# A nanobody against the ribonuclease P protein of Magnetovibrio sp.

The binder covers one face of a helix in the ribonuclease P protein component of Magnetovibrio sp., along with neighbouring strands and a stretch near the N terminus. This surface mixes small and hydrophobic side chains with several basic residues and an aspartate.

Target sequence: MPTVQSNSVTITRLKRRSDFVSITRRGQKWATPGLVLQSHRRKGAETTSRDGIRVGFTVTKKVGNAVIRNRARRRLKAVAGDIIATHGQDLTDYVLIGRAGTLKRPYALLVSDLKTAMQRLNAYRA

Starting nanobody (VHH): DVQLVESGGGLVQPGGSLRLSCAASESIFIGHSTAWYRQGPGEQRELVAVIFQEGGTNYADSVKGRFTISRDNAKNMVYLLMSNLRPEDTAVYYCNRIFIEPWGQGTQVTVSS

Residues are numbered sequentially along each chain, without an antibody scheme. Every structure and effect described here comes from computational prediction, and binding has not been measured. Each variant is built on and compared with the template, the best design up to that point.

At the outset, the binder's Phe99 in CDR3 nestles among the target's Ile11, Arg13, Val55, Phe57, Lys77, Ala80 and Gly81. Binder residues His32, Ser33 and Arg97 converge on the target's Asp82, while Phe52 in CDR2 rests against the target's Ala85 and Thr86.

## The helix face and the N-terminal stretch

With S33R and R97K together, the nanobody is predicted to bind worse. Lys97 keeps the salt bridge to the target's Asp82, but Arg33 gives up serine's backbone hydrogen bond to that residue and reaches the target's Ala85 and Thr86 instead. The pose shifts, suggesting that keeping the charge pair is not enough to hold the original fit.

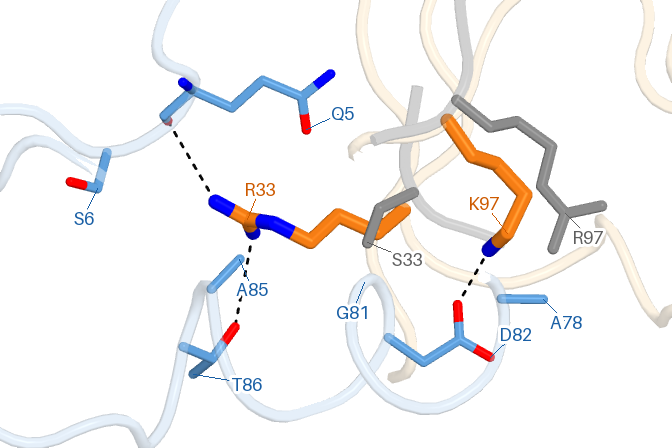
S33R and R97K near target Asp82, Ala85 and Thr86, with old side chains gray, new ones orange and target residues blue. Throughout, dashed lines are the polar contacts of just the one model drawn; the description keeps to bonds found in a majority of the models.

N58R, in CDR2, increases predicted affinity and enters the template. Asparagine contacted the target's Asn7, whereas the longer arginine lies against Val9 and hydrogen-bonds to the backbone of Ala85. The binder's framework residue Leu47 also meets the target's Ile11. These gains apparently outweigh a like charge nearby, the target's Arg125, and the loss of a backbone hydrogen bond from binder Glu101 to target Arg74.

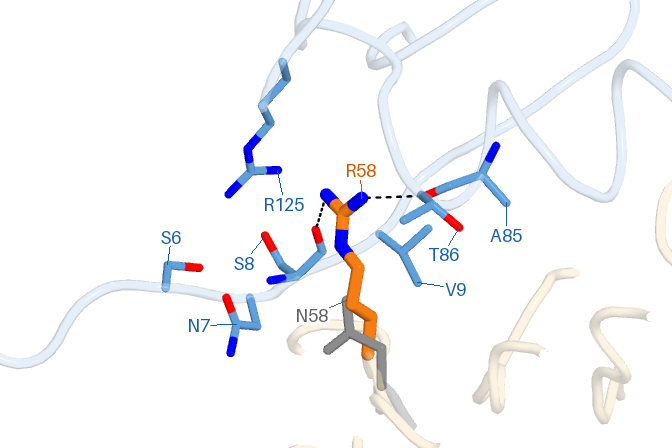
N58R with target Asn7, Val9, Ala85 and Arg125.

I100N weakens the modelled interaction. Isoleucine lay against the target's Lys77 and Ala78, but asparagine finds no lasting partner, and the binder's Arg97 loses its salt bridge. A short polar amide is probably a poor match for alanine's methyl group and lysine's hydrocarbon stem.

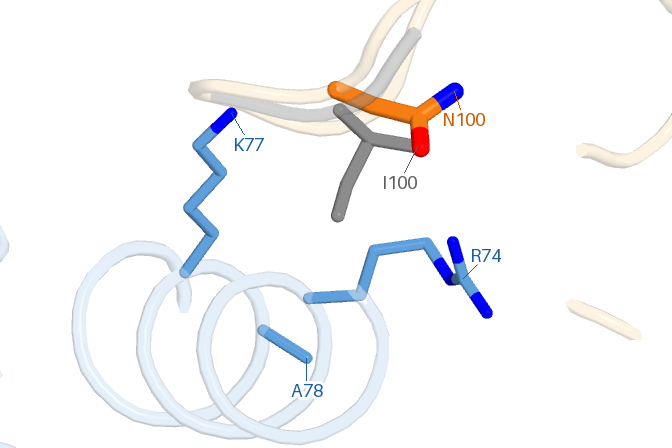
I100N beside target Arg74, Lys77 and Ala78.

Y59M is predicted to diminish binding. Tyr59 formed a backbone-to-backbone hydrogen bond with the target's Val9, while methionine only grazes the target's Asn7 and Ser8. Since that bond involves no side-chain atoms, the effect is presumably indirect, through the placement of the binder's main chain.

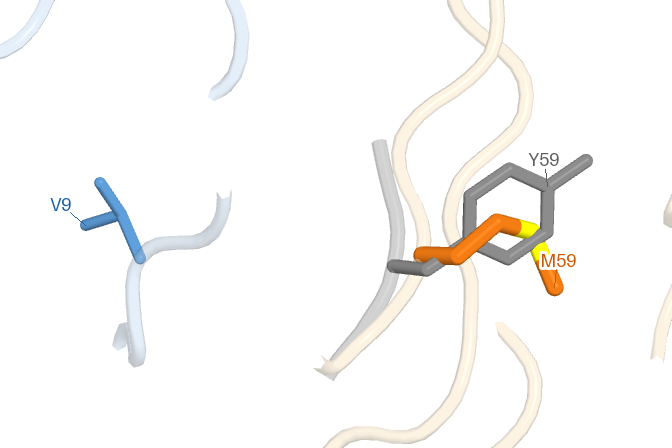
Y59M next to target Val9.

## Around the target's Asp82 and Thr86

Combining H32Y and F52Y makes predicted binding far weaker. His32 had hydrogen-bonded to the target's Asp82 and touched Tyr107, and Phe52 had covered the target's Ala85 and Thr86. Both replacements are larger, so crowding is possible, but the model cannot place this variant reliably.

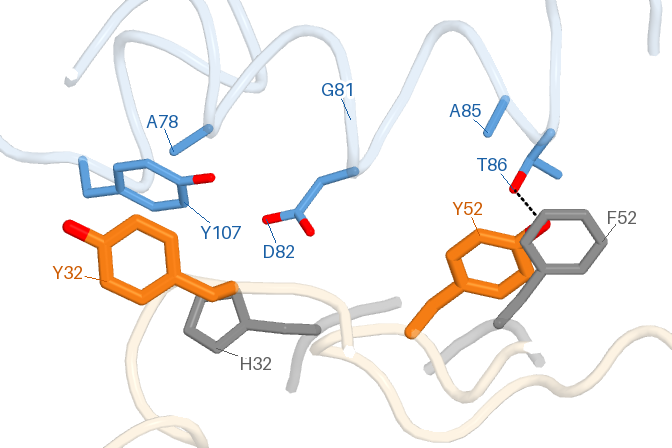
H32Y and F52Y with target Asp82, Ala85, Thr86 and Tyr107.

For F52S, the modelled interaction gets stronger, and the template takes on the serine. It still touches the target's Thr86, while the binder's Val50 takes over the contact with Ala85. The binder's Ser33 adds a hydrogen bond to the backbone of target Asp82. Removing the ring seems to let its neighbours settle closer to the helix.

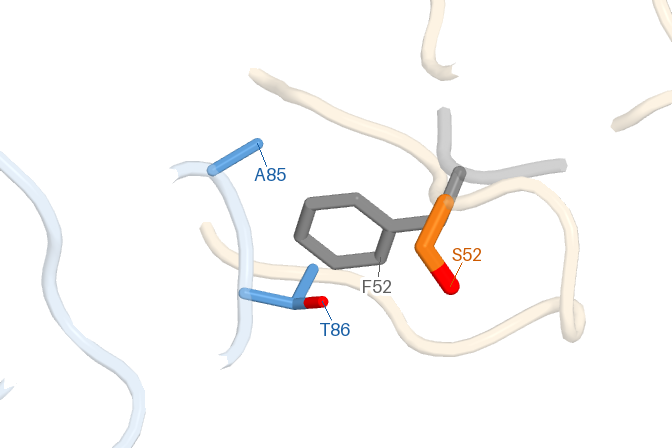
F52S beside target Ala85 and Thr86.

The variant carrying S33T and I98V is predicted to bind more tightly, so both mutations are kept. Threonine preserves serine's hydrogen bonds with the target's Asp82. Valine stays against the target's Gly81 but no longer reaches Ala85 as isoleucine did. These contacts do not explain the gain or show which mutation supplies it.

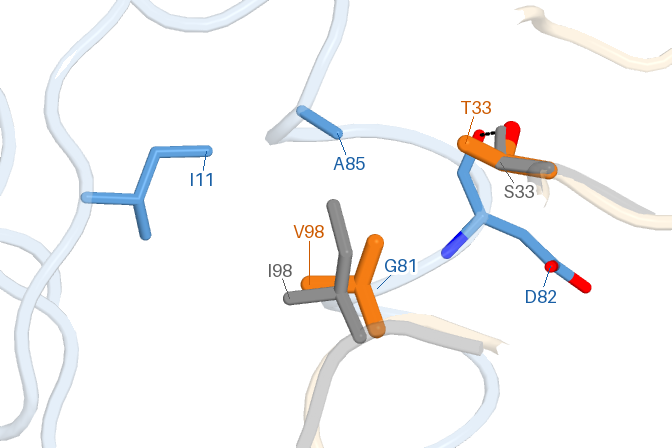
S33T and I98V with target Gly81, Asp82 and Ala85.

## The CDR3 pocket and its surroundings

V98D with F99M sharply decreases predicted affinity. No dependable binding geometry emerges, so only the former contacts offer clues. Aspartate puts a charge where valine met the target's Gly81, close to the acidic Asp82, and methionine replaces the ring that filled the pocket. Either could be responsible.

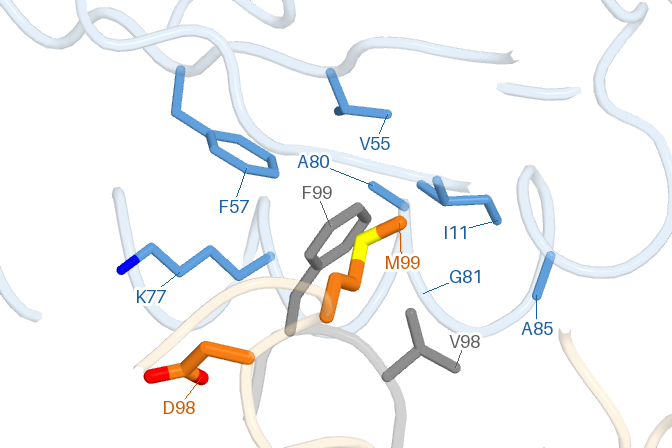
V98D and F99M among target Ile11, Val55, Phe57, Lys77 and Gly81.

Together, R58K, F99L and I100V are predicted to bind worse. Lysine lacks the hydrogen bonds that Arg58 makes in this template to the backbone of target Ser8, Ala85 and Gly88, yet remains near the positive Arg125. Leucine no longer reaches the target's Phe57 or Lys77, while Val100 keeps the contact with Ala78. A salt bridge between binder Asp61 and target Arg50 also disappears, so the cost may be spread over several sites.

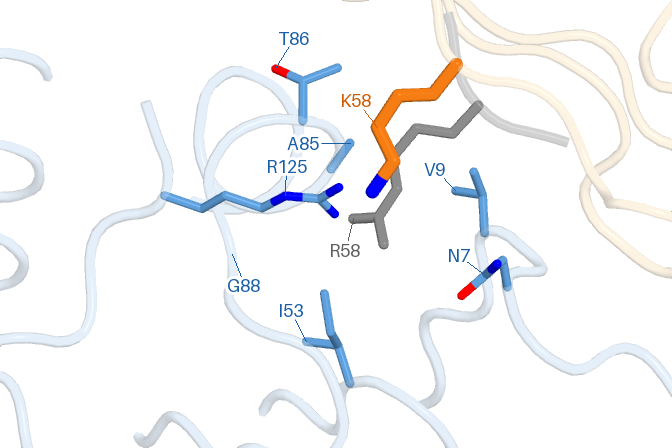
R58K with target Val9, Ala85, Thr86, Gly88 and Arg125.

G31Q, T33R and S52L make the modelled interaction much weaker, leaving the binder's position uncertain. Gly31 only skimmed the target's Asp82, Thr33 hydrogen-bonded to it, and Ser52 touched the target's Thr86. Each mutation adds bulk, which this close approach to the helix may not accommodate.

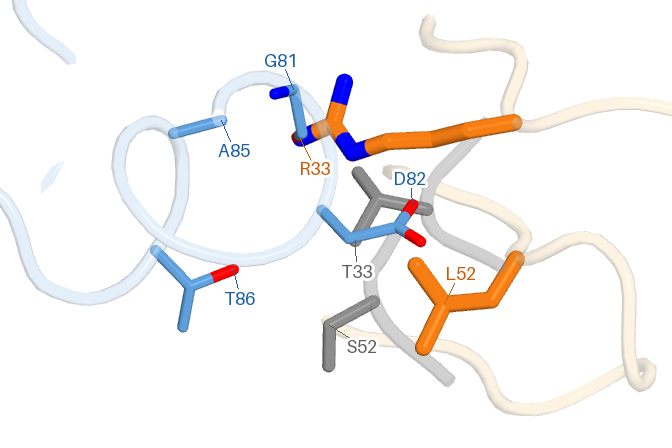
T33R and S52L near target Gly81, Asp82, Ala85 and Thr86.

A variant with H32R, Y59L and F99W is predicted to bind far more weakly. Arg32 turns histidine's hydrogen bond with the target's Asp82 into a salt bridge, and Leu59 keeps the backbone bond to target Val9. Tryptophan occupies the pocket but loses the target's Lys77, and the binder's Arg58 releases the backbone of target Ala85. Such modest changes do not readily account for so large a drop.

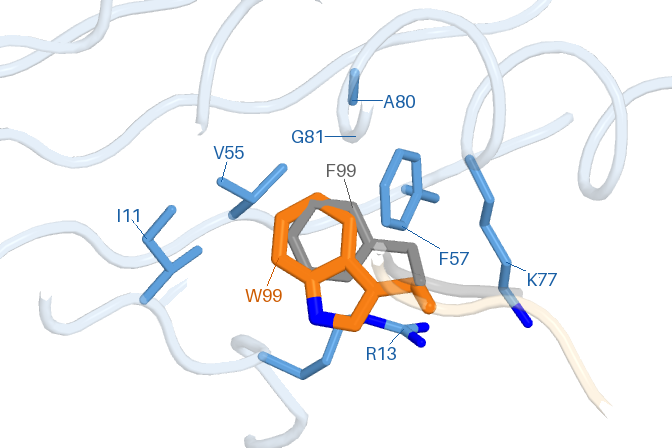
F99W among target Ile11, Arg13, Val55, Phe57 and Lys77.

V98N alone greatly diminishes predicted binding. Valine sat against the target's Gly81, whereas asparagine merely brushes Lys77, Gly81 and Ala85. The pose moves, and the binder's Leu47 and Arg58 lose their hold on target Ile11 and Val9, respectively. Glycine leaves a flat patch on the helix, which probably suits a nonpolar group better than an amide that needs hydrogen-bond partners.

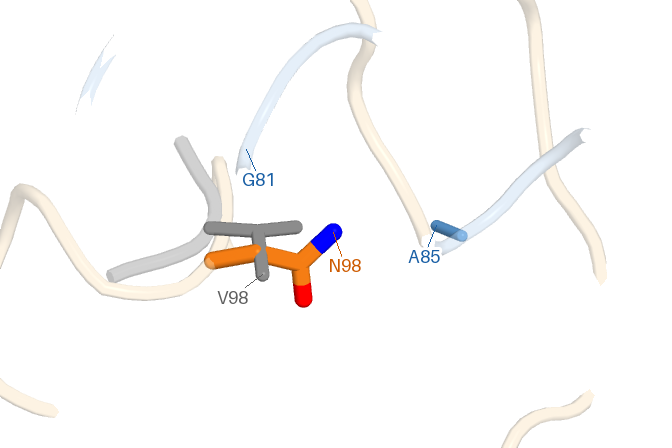
V98N over target Gly81 and Ala85.

## The CDR2 edge and the helix

Y59F leaves predicted affinity about the same, and the template retains tyrosine. Phenylalanine keeps the backbone bond to the target's Val9 and adds another to Asn7, while the binder's Arg58 loses its bond to target Ala85. The tyrosine hydroxyl appears dispensable.

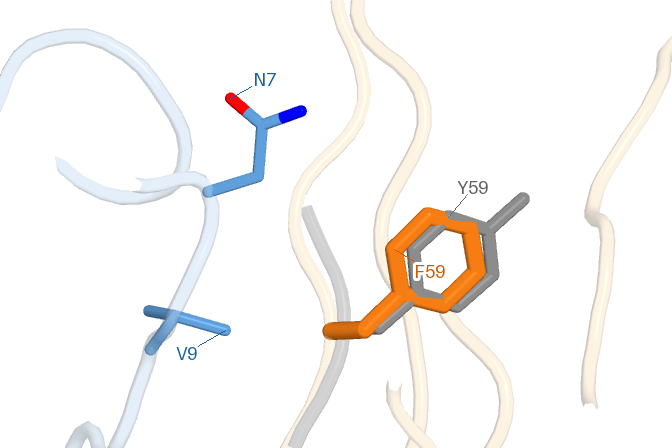
Y59F with target Asn7 and Val9.

With V50W, Y59H and R97Q, predicted affinity falls steeply. Tryptophan makes only glancing contact where valine fitted against the target's Ala85. His59 loses the backbone bond to target Val9, and neutral Gln97 gives up the salt bridge to target Asp82. The pose shifts as well, and the separate costs cannot be distinguished.

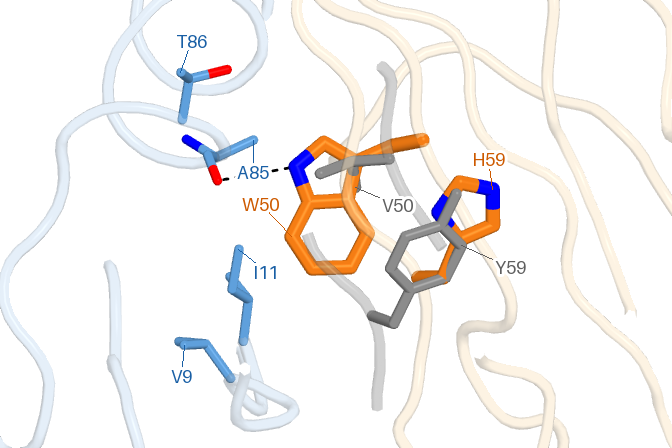
V50W and Y59H near target Val9, Ile11, Ala85 and Thr86.

G31L, V98D and I100M together are predicted to bind much worse, and the model settles on no trustworthy arrangement. Gly31 had been at the fringe of the target's Asp82, Val98 against Gly81 and Ile100 against Ala78. Aspartate at binder position 98 is a plausible cause, given the result with asparagine, but it is not tested alone.

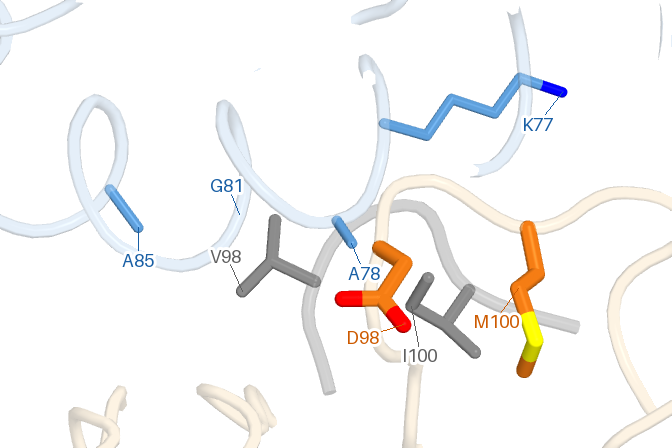
V98D and I100M with target Lys77, Ala78, Gly81 and Ala85.

The combination of T34W, G56I and I100M is predicted to boost binding and becomes the template. Methionine extends isoleucine's contact with the target's Ala78 to Arg74 and Lys77, and Ile56 leans on the target's Thr86, which glycine scarcely reached. Trp34, like the threonine before it, has no consistent target contact. The binder's Arg58 trades its earlier hydrogen bonds for one to the backbone of target Thr86. Broader nonpolar coverage may explain the gain, though no mutation can be credited individually.

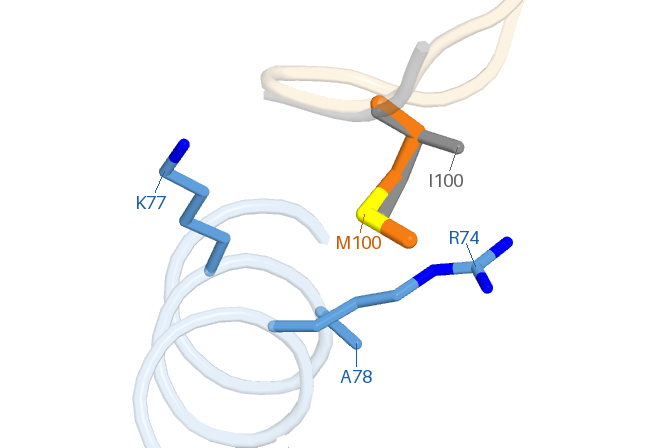
I100M along target Arg74, Lys77 and Ala78.

T33S, R97N and F99Y weaken the modelled interaction severely, and no reliable complex is predicted. Serine served at position 33 in earlier templates, so suspicion falls on the other mutations. Asn97 removes the charge that paired with the target's Asp82, and Tyr99 brings a hydroxyl to a largely hydrophobic pocket.

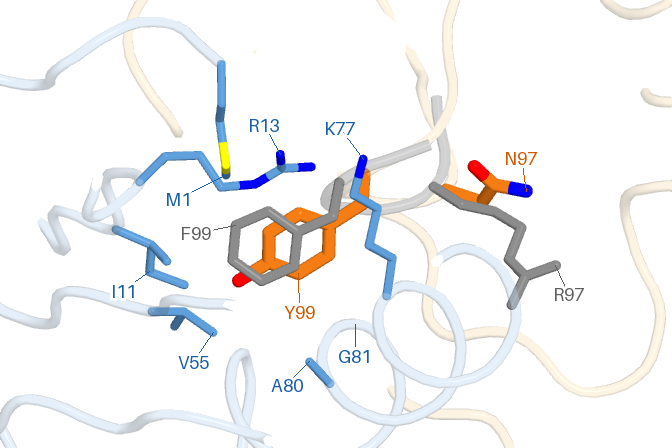
R97N and F99Y with target Ile11, Arg13, Val55, Lys77 and Gly81.

## What the target wants from a binder

The best design carries S33T, T34W, F52S, G56I, N58R, I98V and I100M. It is predicted to bind far better than the starting nanobody, and its interface is modelled with confidence.

Final sequence: DVQLVESGGGLVQPGGSLRLSCAASESIFIGHTWAWYRQGPGEQRELVAVISQEGITRYADSVKGRFTISRDNAKNMVYLLMSNLRPEDTAVYYCNRVFMEPWGQGTQVTVSS

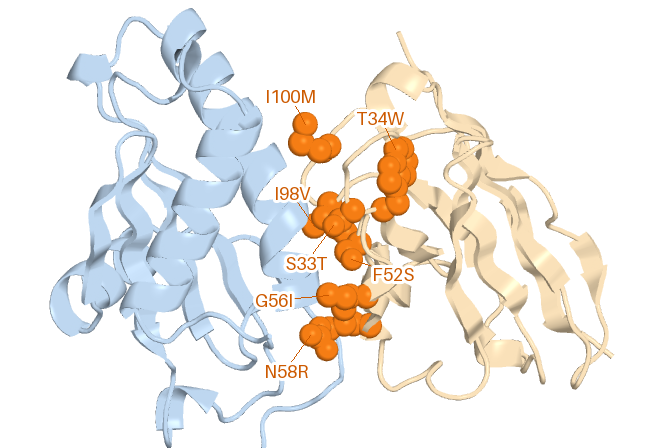
The final complex, with the target pale blue, the binder pale orange and side chains that differ from the start as orange spheres.

The predictions favor a nonpolar CDR3: a compact aliphatic residue at binder position 98 over the target's Gly81, phenylalanine at 99 in the pocket lined by target Ile11, Val55 and Phe57, and methionine or isoleucine at 100 beside target Ala78. Every variant that replaces Phe99 is predicted to bind worse, although each also carries other mutations.

Around the target's Asp82, the favored binder residues are His32, threonine or serine at 33, and Arg97. At the end of the helix, the predictions favor a small residue at binder position 52, nonpolar Val50 and Ile56, and Arg58 reaching the target's backbone. Tyrosine or phenylalanine at 59, together with Leu47, holds the target's N-terminal stretch around Val9.

The clearest things to avoid are asparagine at binder positions 98 or 100 and methionine at 59, each of which lowers predicted affinity on its own. Bulky residues at 31, 33, 50 or 52, aspartate at 98 and a neutral residue at 97 also look unfavorable, though that evidence comes mostly from combined mutations.